# Heavy and light chain swaps on an antibody against an RlpA family protein

The target is a septal ring lytic transglycosylase RlpA family protein from Acetobacteraceae: MPEADARSASSEAMREAGPSQVGVASYYARHFNGRRMANGRPFDPASDTVAHRTLPFGTVVRVTNLSNGISVVGRVQDRGPWTRGRILDVSPRIARDLDMMRSGLARVEVVPVVEVAEARD

The starting antibody, heavy chain then light chain, each numbered sequentially: VH: QVQLVQSGAEVKKPGSSVKVSCKASGDSFSGYEISWVRQAPGQGLEWMGGIIPLLDDTNYAPKFQDTVTITADKSTNTVYMEMRSLRSEDTAVYYCASSPVGYPATNALDPWGQGTLVTVSS VL: QSALTQPASVSGSPGQSITISCTGTSSDFSKLYPVSWYQQHPGKAPKLMIFDFSKRASGVSNRFSGSKSGNTASLTISGLQVEDEADYYCSSFNSRTNTEVFGGGTKLTVL

Folding the sequences together gives this model.
Amino acid sequence: MPEADARSASSEAMREAGPSQVGVASYYARHFNGRRMANGRPFDPASDTVAHRTLPFGTVVRVTNLSNGISVVGRVQDRGPWTRGRILDVSPRIARDLDMMRSGLARVEVVPVVEVAEARD
Amino acid sequence: QVQLVQSGAEVKKPGSSVKVSCKASGDSFSGYEISWVRQAPGQGLEWMGGIIPLLDDTNYAPKFQDTVTITADKSTNTVYMEMRSLRSEDTAVYYCASSPVGYPATNALDPWGQGTLVTVSS
Amino acid sequence: QSALTQPASVSGSPGQSITISCTGTSSDFSKLYPVSWYQQHPGKAPKLMIFDFSKRASGVSNRFSGSKSGNTASLTISGLQVEDEADYYCSSFNSRTNTEVFGGGTKLTVL
């Protein structure tokens, strides 16, 4: 086994890369499992997937549940929601990590982020 | 099935305020948005704003942002709409109406309250 | 002027079909978001007829149907009956502002 650096990518935190948005998030219902998302790929409830109306596919976002301060990183891979007042749908995995499964909804802040590339060249 | 029952008609003077109630019966507000829509005599429908009571999350049309406050009391399943600095052109029927915001979600307003006539006259 | 344009009035005879249009006329409605249709008889609260462009609300006759083409949603009423005489409103969602907008309304006269 190579003694090669087992560290993953940079150990640095993410940096904000765009304006934040505040609004209501919900999470994908079970019947969406395996259905094709707007990017053409099947939805995986265990993934870091979020749906957003306008952010480019592949955009990494920090999602913060404003009621408890918990933050989770997600990746825009789907479009929507098209529901008044909602700004984001998150995977069930993200919803669990945000501690929003009981209510099904959370008031969130969403901000685009990028990795800090200090440790890589 | 939820039913929405609104408070009774009000007669107000210009410059005063009014607070209209909308009580849900049959079901809890959990997972619903309650919207307020007004209709002046002989005029069309105008969406004013709404609230998601579970989250105390409000949303207002720009026209009403400075004069309308929407609140909820989850313990009584009642939403309130308060309009300040009333003018005669605020004479209208004010409706509350419900939309689910969980799953399944929709923007559609169903059901509607019976409406509350607010008359503003000097 | 409303960002959703409806004809002020339409008319038809009993048994005929009519269509009421709802067209986005601003940059916020260059893509039309889910449209709902409401019927309102005088002195009554509006009643949801169609949502999500084409889905009928519970208890609504299949004589009512909804469709979308480009930036226009349409409500079609077939087999007109006298009871269909009412005002009809479309509504659509402004995704930029997270607000709902109603069309100006259409008065349907039967006969």

Structures and binding effects alike come from computer models, not from measurements.

## Heavy I to M at position 52, light E to W at position 100

Heavy I52, in CDR-H2, rests against the target's V24. Light E100, in CDR-L3, forms a salt bridge with the target's R84. This mutant swaps the first for a longer, flexible side chain and the second for a large, uncharged aromatic one. It is predicted to bind far worse, so the starting design remains the best design so far. The model gives no trustworthy position for either new residue. Losing the negative charge opposite R84 is a likely part of the problem, though the two swaps aren't separated.

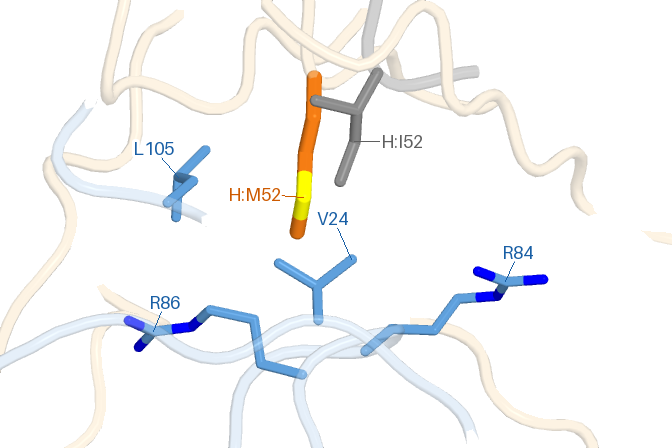
Close-up of I to M at heavy position 52, with the old side chain in gray, the new one in orange and the target's V24, R84, R86 and L105 in blue. Each close-up shows one of several predicted models, with close polar atoms joined by dashes; only those that persist from model to model count as bonds in the text.

## Heavy S to A at position 99

Heavy S99, in CDR-H3, hydrogen-bonds to the target's R84. Alanine is similar in size but has no hydroxyl to make that bond. Predicted affinity is essentially unchanged, and the swap isn't carried forward. A99 makes only slight contact with R84, while heavy N107 gains a hydrogen bond to the same arginine. That replacement may offset the loss.

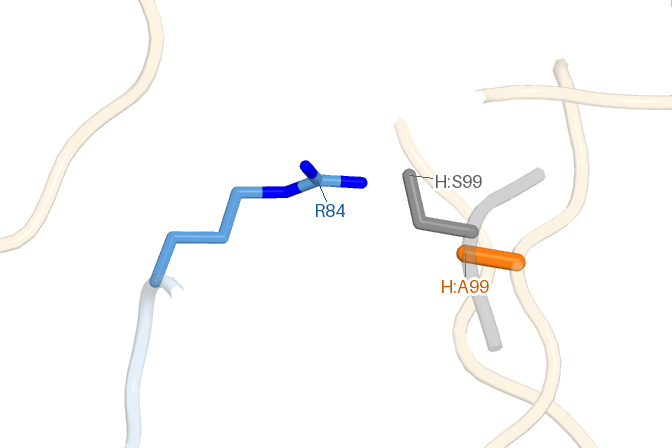
Close-up of S to A at heavy position 99, with the target's R84.

## Heavy L to H at position 54, heavy L to S at position 109, light N to H at position 98

Heavy L54, in CDR-H2, sits against the target's S103 and L105. Heavy L109, in CDR-H3, has only marginal contact with R84. Light N98, in CDR-L3, hydrogen-bonds to R53 and lies against G85. All three change at once here, and the two leucines give way to polar residues. Predicted binding is far weaker, and the starting design stays in place. The modelled interface is too uncertain to show new contacts. Less greasy surface near L105 may contribute, but no single swap can be blamed.

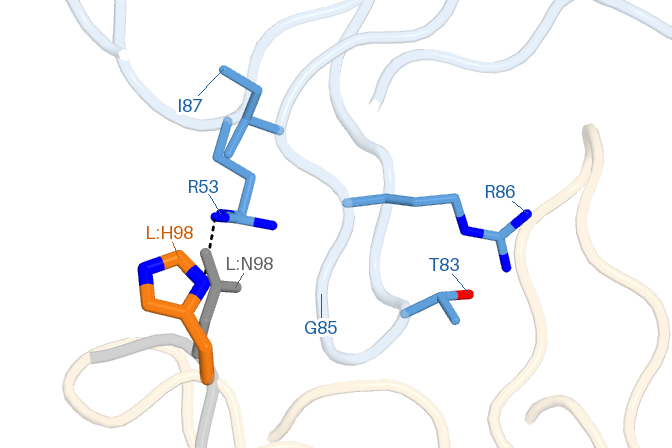
Close-up of N to H at light position 98, with the target's R53, T83, G85, R86 and I87.

## Heavy L to Y at position 109

This mutant tests heavy position 109 alone, replacing the leucine that lightly touches the target's R84 with a larger aromatic residue carrying a hydroxyl. It is a much poorer predicted binder, and L109 is kept. Y109 has no dependable modelled position. Since L109 touches so little of the target, its contacts don't explain the size of the drop; tyrosine's extra bulk may simply not fit there.

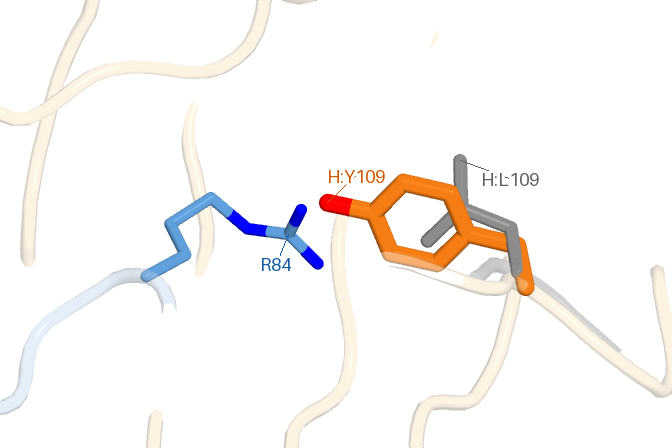
Close-up of L to Y at heavy position 109, laid onto the earlier design's pose, with the target's R84.

## Heavy S to D at position 99, light Y to K at position 33

Heavy S99 returns, this time swapped for a negatively charged residue near the target's R84. In CDR-L1, light Y33, whose ring rests on the target's W82, becomes lysine. On paper, D99 could pair with R84. The mutant is nevertheless predicted to bind far worse, and neither swap is kept. No reliable contacts emerge for D99 or K33. Loss of the aromatic surface against W82 is one plausible cause, but the pair can't be untangled.

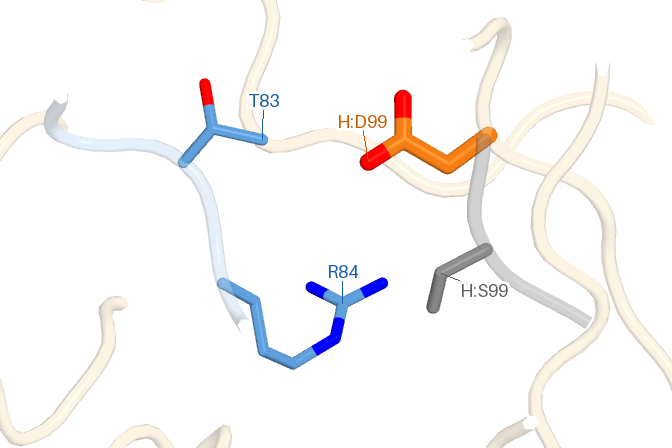
Close-up of S to D at heavy position 99, with the target's T83 and R84.

## Heavy D to T at position 57, light N to L at position 98

Heavy D57, in CDR-H2, touches the target's V24 and forms a salt bridge with R107. Light N98 hydrogen-bonds to R53 and sits against G85. The swaps replace a charged side chain with a small neutral one, and a polar side chain with a greasy one. Predicted affinity is higher, and this mutant becomes the best design so far. T57 still touches V24 and R107, without the salt bridge. L98 makes light contact with R53, R84 and I87, and heavy I52 now reaches G85. These contacts don't clearly explain the gain, nor show which swap brings it.

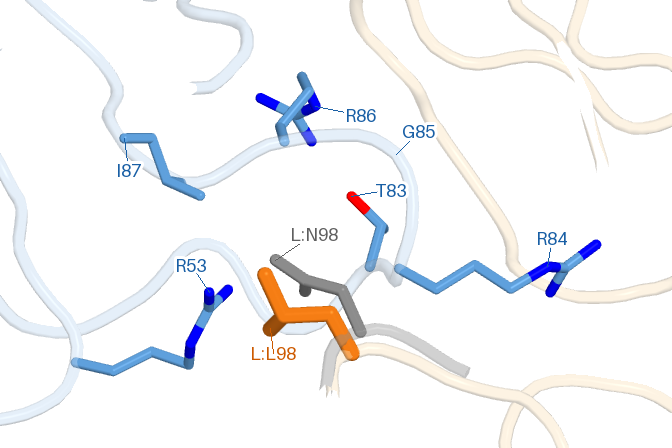
Close-up of N to L at light position 98, with the target's R53, T83, R84, G85, R86 and I87.

## Heavy S to F at position 35, light P to K at position 34

Heavy S35, in CDR-H1, only grazes the target's R84, and light P34, in CDR-L1, only grazes W82. One becomes a bulky aromatic residue, the other a long, positively charged one. The mutant is predicted to bind worse, so both swaps are dropped. Neither F35 nor K34 holds a steady contact with the target. Heavy N59 and the backbone of light L98 gain contacts with R84, but heavy E33 loses its salt bridge to that arginine, S99 loses its hydrogen bond there, and I52 leaves G85. The lost charge pair fits the weaker prediction, whichever swap causes it.

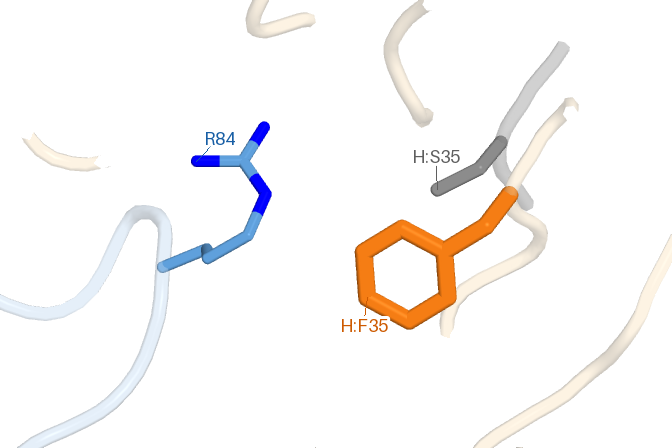
Close-up of S to F at heavy position 35, with the target's R84.

## Heavy I to L at position 52, light E to L at position 100

Heavy I52 now lies against the target's G85, and light E100 keeps its salt bridge with R84. Both become leucine, a subtle change of shape at the first position and a loss of charge at the second. Predicted binding is far weaker, and the earlier residues stay. L52 does find V24 and L105, but L100 has no steady target contact. Several neighbors shift too: T57 loses R107, and S99 loses its bond to R84. The missing salt bridge is the likeliest reason, though L52 may share in it.

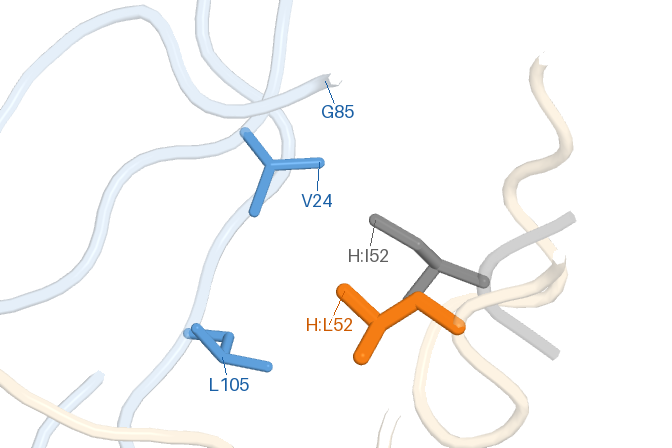
Close-up of I to L at heavy position 52, with the target's V24, G85 and L105.

## Heavy I to S at position 52, light F to S at position 93

Here the same isoleucine, resting on the target's G85, becomes serine. So does light F93, in CDR-L3, which covers R53, W82, T83 and R84. Two greasy side chains are thus replaced by small polar ones. The result is a far poorer predicted binder, and the best design so far is unchanged. The model settles on no clear placement for either serine. Loss of nonpolar surface probably matters, but its share at each position is unknown.

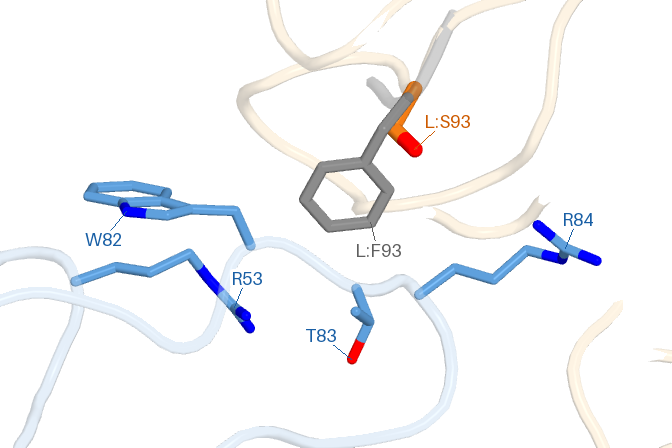
Close-up of F to S at light position 93, laid onto the earlier design's pose, with the target's R53, W82, T83 and R84.

## Heavy S to R at position 99, heavy L to W at position 109, light Y to H at position 33

Heavy S99 hydrogen-bonds to the target's R84, heavy L109 touches that residue lightly, and light Y33 lies on W82. The three swaps bring in a positive charge, a very large aromatic ring and a smaller, more polar ring. Predicted affinity is far lower, and none is kept. The new side chains can't be placed with confidence. R99 would put like charges close together, which may hurt, but the other two swaps could be just as costly.

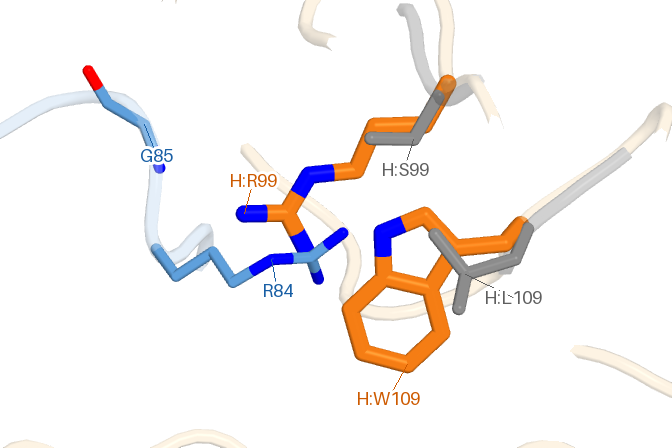
Close-up of S to R at heavy position 99 and L to W at heavy position 109, laid onto the earlier design's pose, with the target's R84 and G85.

## Heavy T to S at position 57, heavy Y to M at position 103, heavy L to G at position 109

Heavy T57 touches the target's V24 and R107, heavy Y103, in CDR-H3, sits against A29, and heavy L109 brushes R84. This mutant trims the first, replaces an aromatic ring with a flexible chain at the second, and removes the side chain at the third. It is predicted to bind far worse, and all three original residues remain. No new contacts can be read reliably. Lost side-chain surface is a reasonable suspect, but the swaps aren't tested apart.

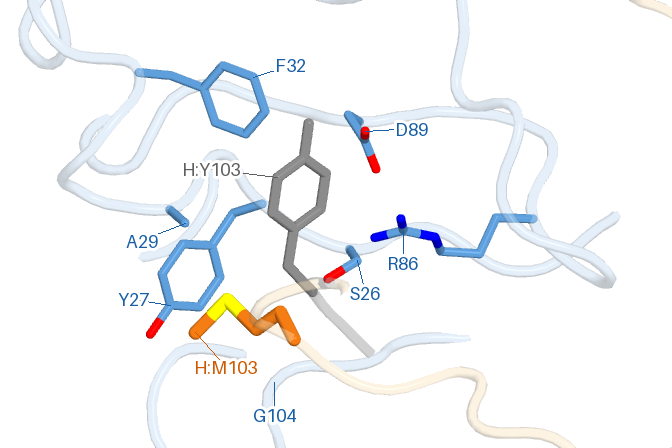
Close-up of Y to M at heavy position 103, with the target's S26, Y27, A29, F32, R86, D89 and G104.

## Light S to Y at position 95

Light S95, in CDR-L3, has slight contact with the target's R53. The swap puts a large aromatic residue in place of a very small one. Alone, it makes the mutant a far poorer predicted binder, so S95 stays. Y95 has no dependable position in the model. Its size is the likely difficulty in a spot that serine fills with little contact.

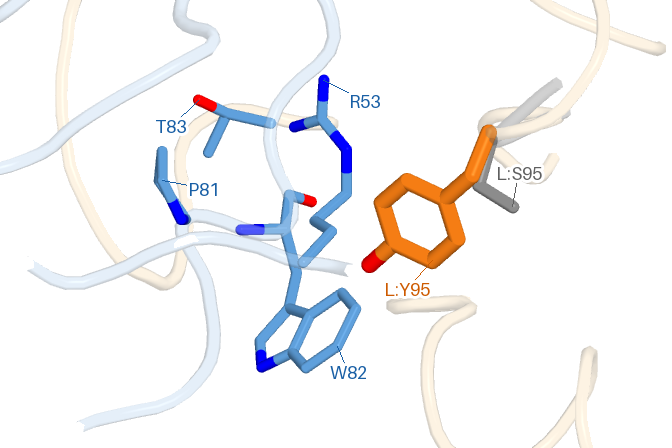
Close-up of S to Y at light position 95, laid onto the earlier design's pose, with the target's R53, P81, W82 and T83.

## Light P to R at position 34

Light P34 makes only marginal contact with the target's W82. Arginine is longer, positively charged and able to hydrogen-bond through its side chain. The mutant is predicted to bind better, and it becomes the best design so far. R34 hydrogen-bonds to the backbone of W82 and also lies against that residue. The backbones of heavy Y103, heavy A105 and light S95 gain hydrogen bonds to S26, T83 and R53. With only one swap made, the gain belongs to R34, probably through its added reach and polarity.

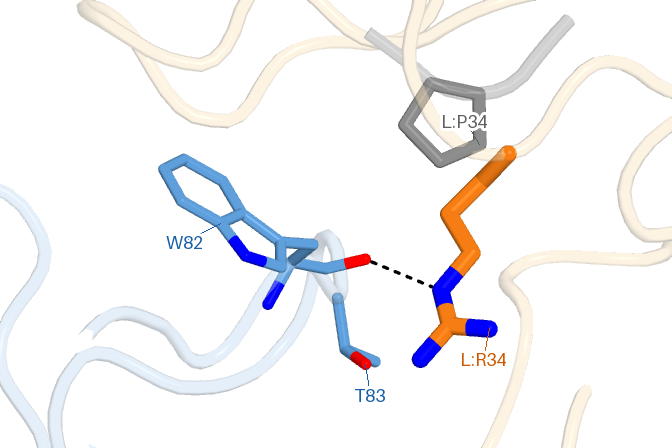
Close-up of P to R at light position 34, with the target's W82 and T83.

## Heavy V to D at position 101, light Y to L at position 33, light L to W at position 98

Heavy V101, in CDR-H3, contacts the target's R86 and L105, and its backbone hydrogen-bonds to R86. Light Y33 covers W82, and light L98 lightly touches R53, R84, R86 and I87. The swaps introduce a charge, remove an aromatic ring and add a much larger one. Predicted binding is far weaker, and the best design so far stands. None of the new residues has a trustworthy placement. A charge beside L105 may be unfavorable, but blame can't be assigned.

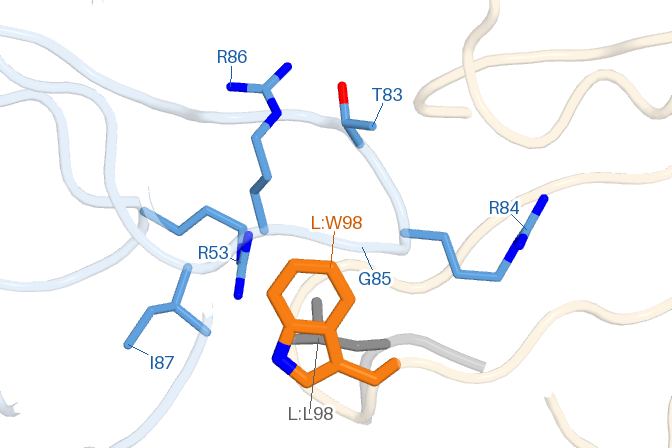
Close-up of L to W at light position 98, laid onto the earlier design's pose, with the target's R53, T83, R84, G85, R86 and I87.

## Heavy G to L at position 102, heavy P to G at position 104, light F to L at position 93

Heavy G102 lightly touches the target's S26, R86 and L105, heavy P104 sits against H31, and light F93 covers W82, T83 and R84. The swaps add a greasy side chain, remove a rigid residue and exchange an aromatic side chain for a smaller nonpolar one. The mutant is a better predicted binder and becomes the best design so far. L102 now rests on G104 and L105, G104 of the heavy chain lightly touches R86, and L93 keeps W82 and R84. Light L98 settles against G85 and I87, while V101 loses its side-chain contact with R86. The added nonpolar contact at L105 may help, but the gain belongs to the three swaps together.

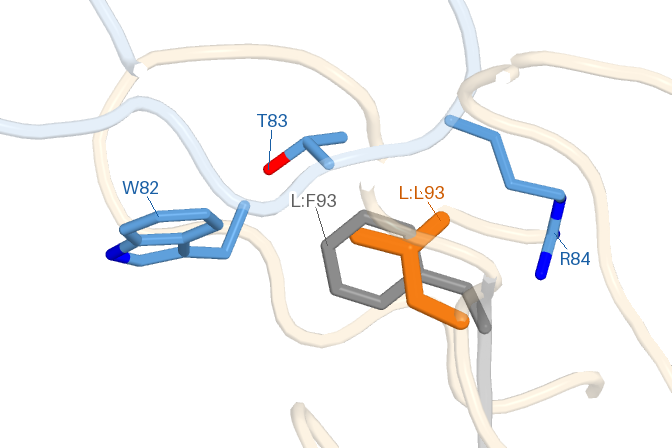
Close-up of F to L at light position 93, with the target's W82, T83 and R84.

## Final design

The last mutant is the best overall, and its predicted binding is far stronger than the starting design's: VH: QVQLVQSGAEVKKPGSSVKVSCKASGDSFSGYEISWVRQAPGQGLEWMGGIIPLLDTTNYAPKFQDTVTITADKSTNTVYMEMRSLRSEDTAVYYCASSPVLYGATNALDPWGQGTLVTVSS VL: QSALTQPASVSGSPGQSITISCTGTSSDFSKLYRVSWYQQHPGKAPKLMIFDFSKRASGVSNRFSGSKSGNTASLTISGLQVEDEADYYCSSLNSRTLTEVFGGGTKLTVL

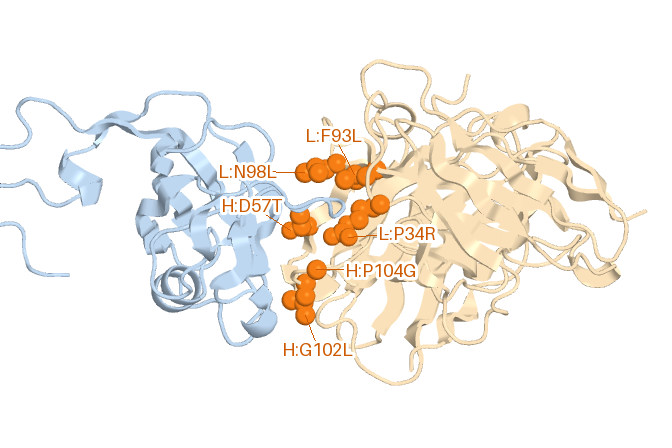
The whole final complex, with the target in pale blue, the binder in pale orange and the side chains that differ from the start as orange spheres.

## What this target wants from a binder

The predictions favor a binder built around the target's R84. Negative charges at heavy E33 and light E100 both pair with it, and both mutants that remove E100 fall far behind, though each also changes heavy I52. Heavy N107 adds hydrogen bonds to the same stretch. At heavy 99, a small residue is enough: serine and alanine come out level, while aspartate and arginine appear only in losing combinations.

Around W82, the predictions favor arginine at light 34, the clearest single gain. Lysine there isn't an equivalent test, because it arrives with F35. Tyrosine at light 33 is the safe choice, since every mutant that changes it does far worse, always alongside other swaps. Light 93 appears to need a nonpolar side chain: phenylalanine and leucine both appear in good designs, while serine appears only in a poor one.

Near V24 and L105, nonpolar side chains suit heavy 52, 101 and 102, with isoleucine the safest at 52. Threonine at heavy 57 and leucine at light 98 arrive together in a better design, so their separate value is unknown.

The clearest things to avoid are tyrosine at heavy 109 and tyrosine at light 95, each predicted to be far worse on its own. Keeping leucine at the first and serine at the second is what the predictions favor.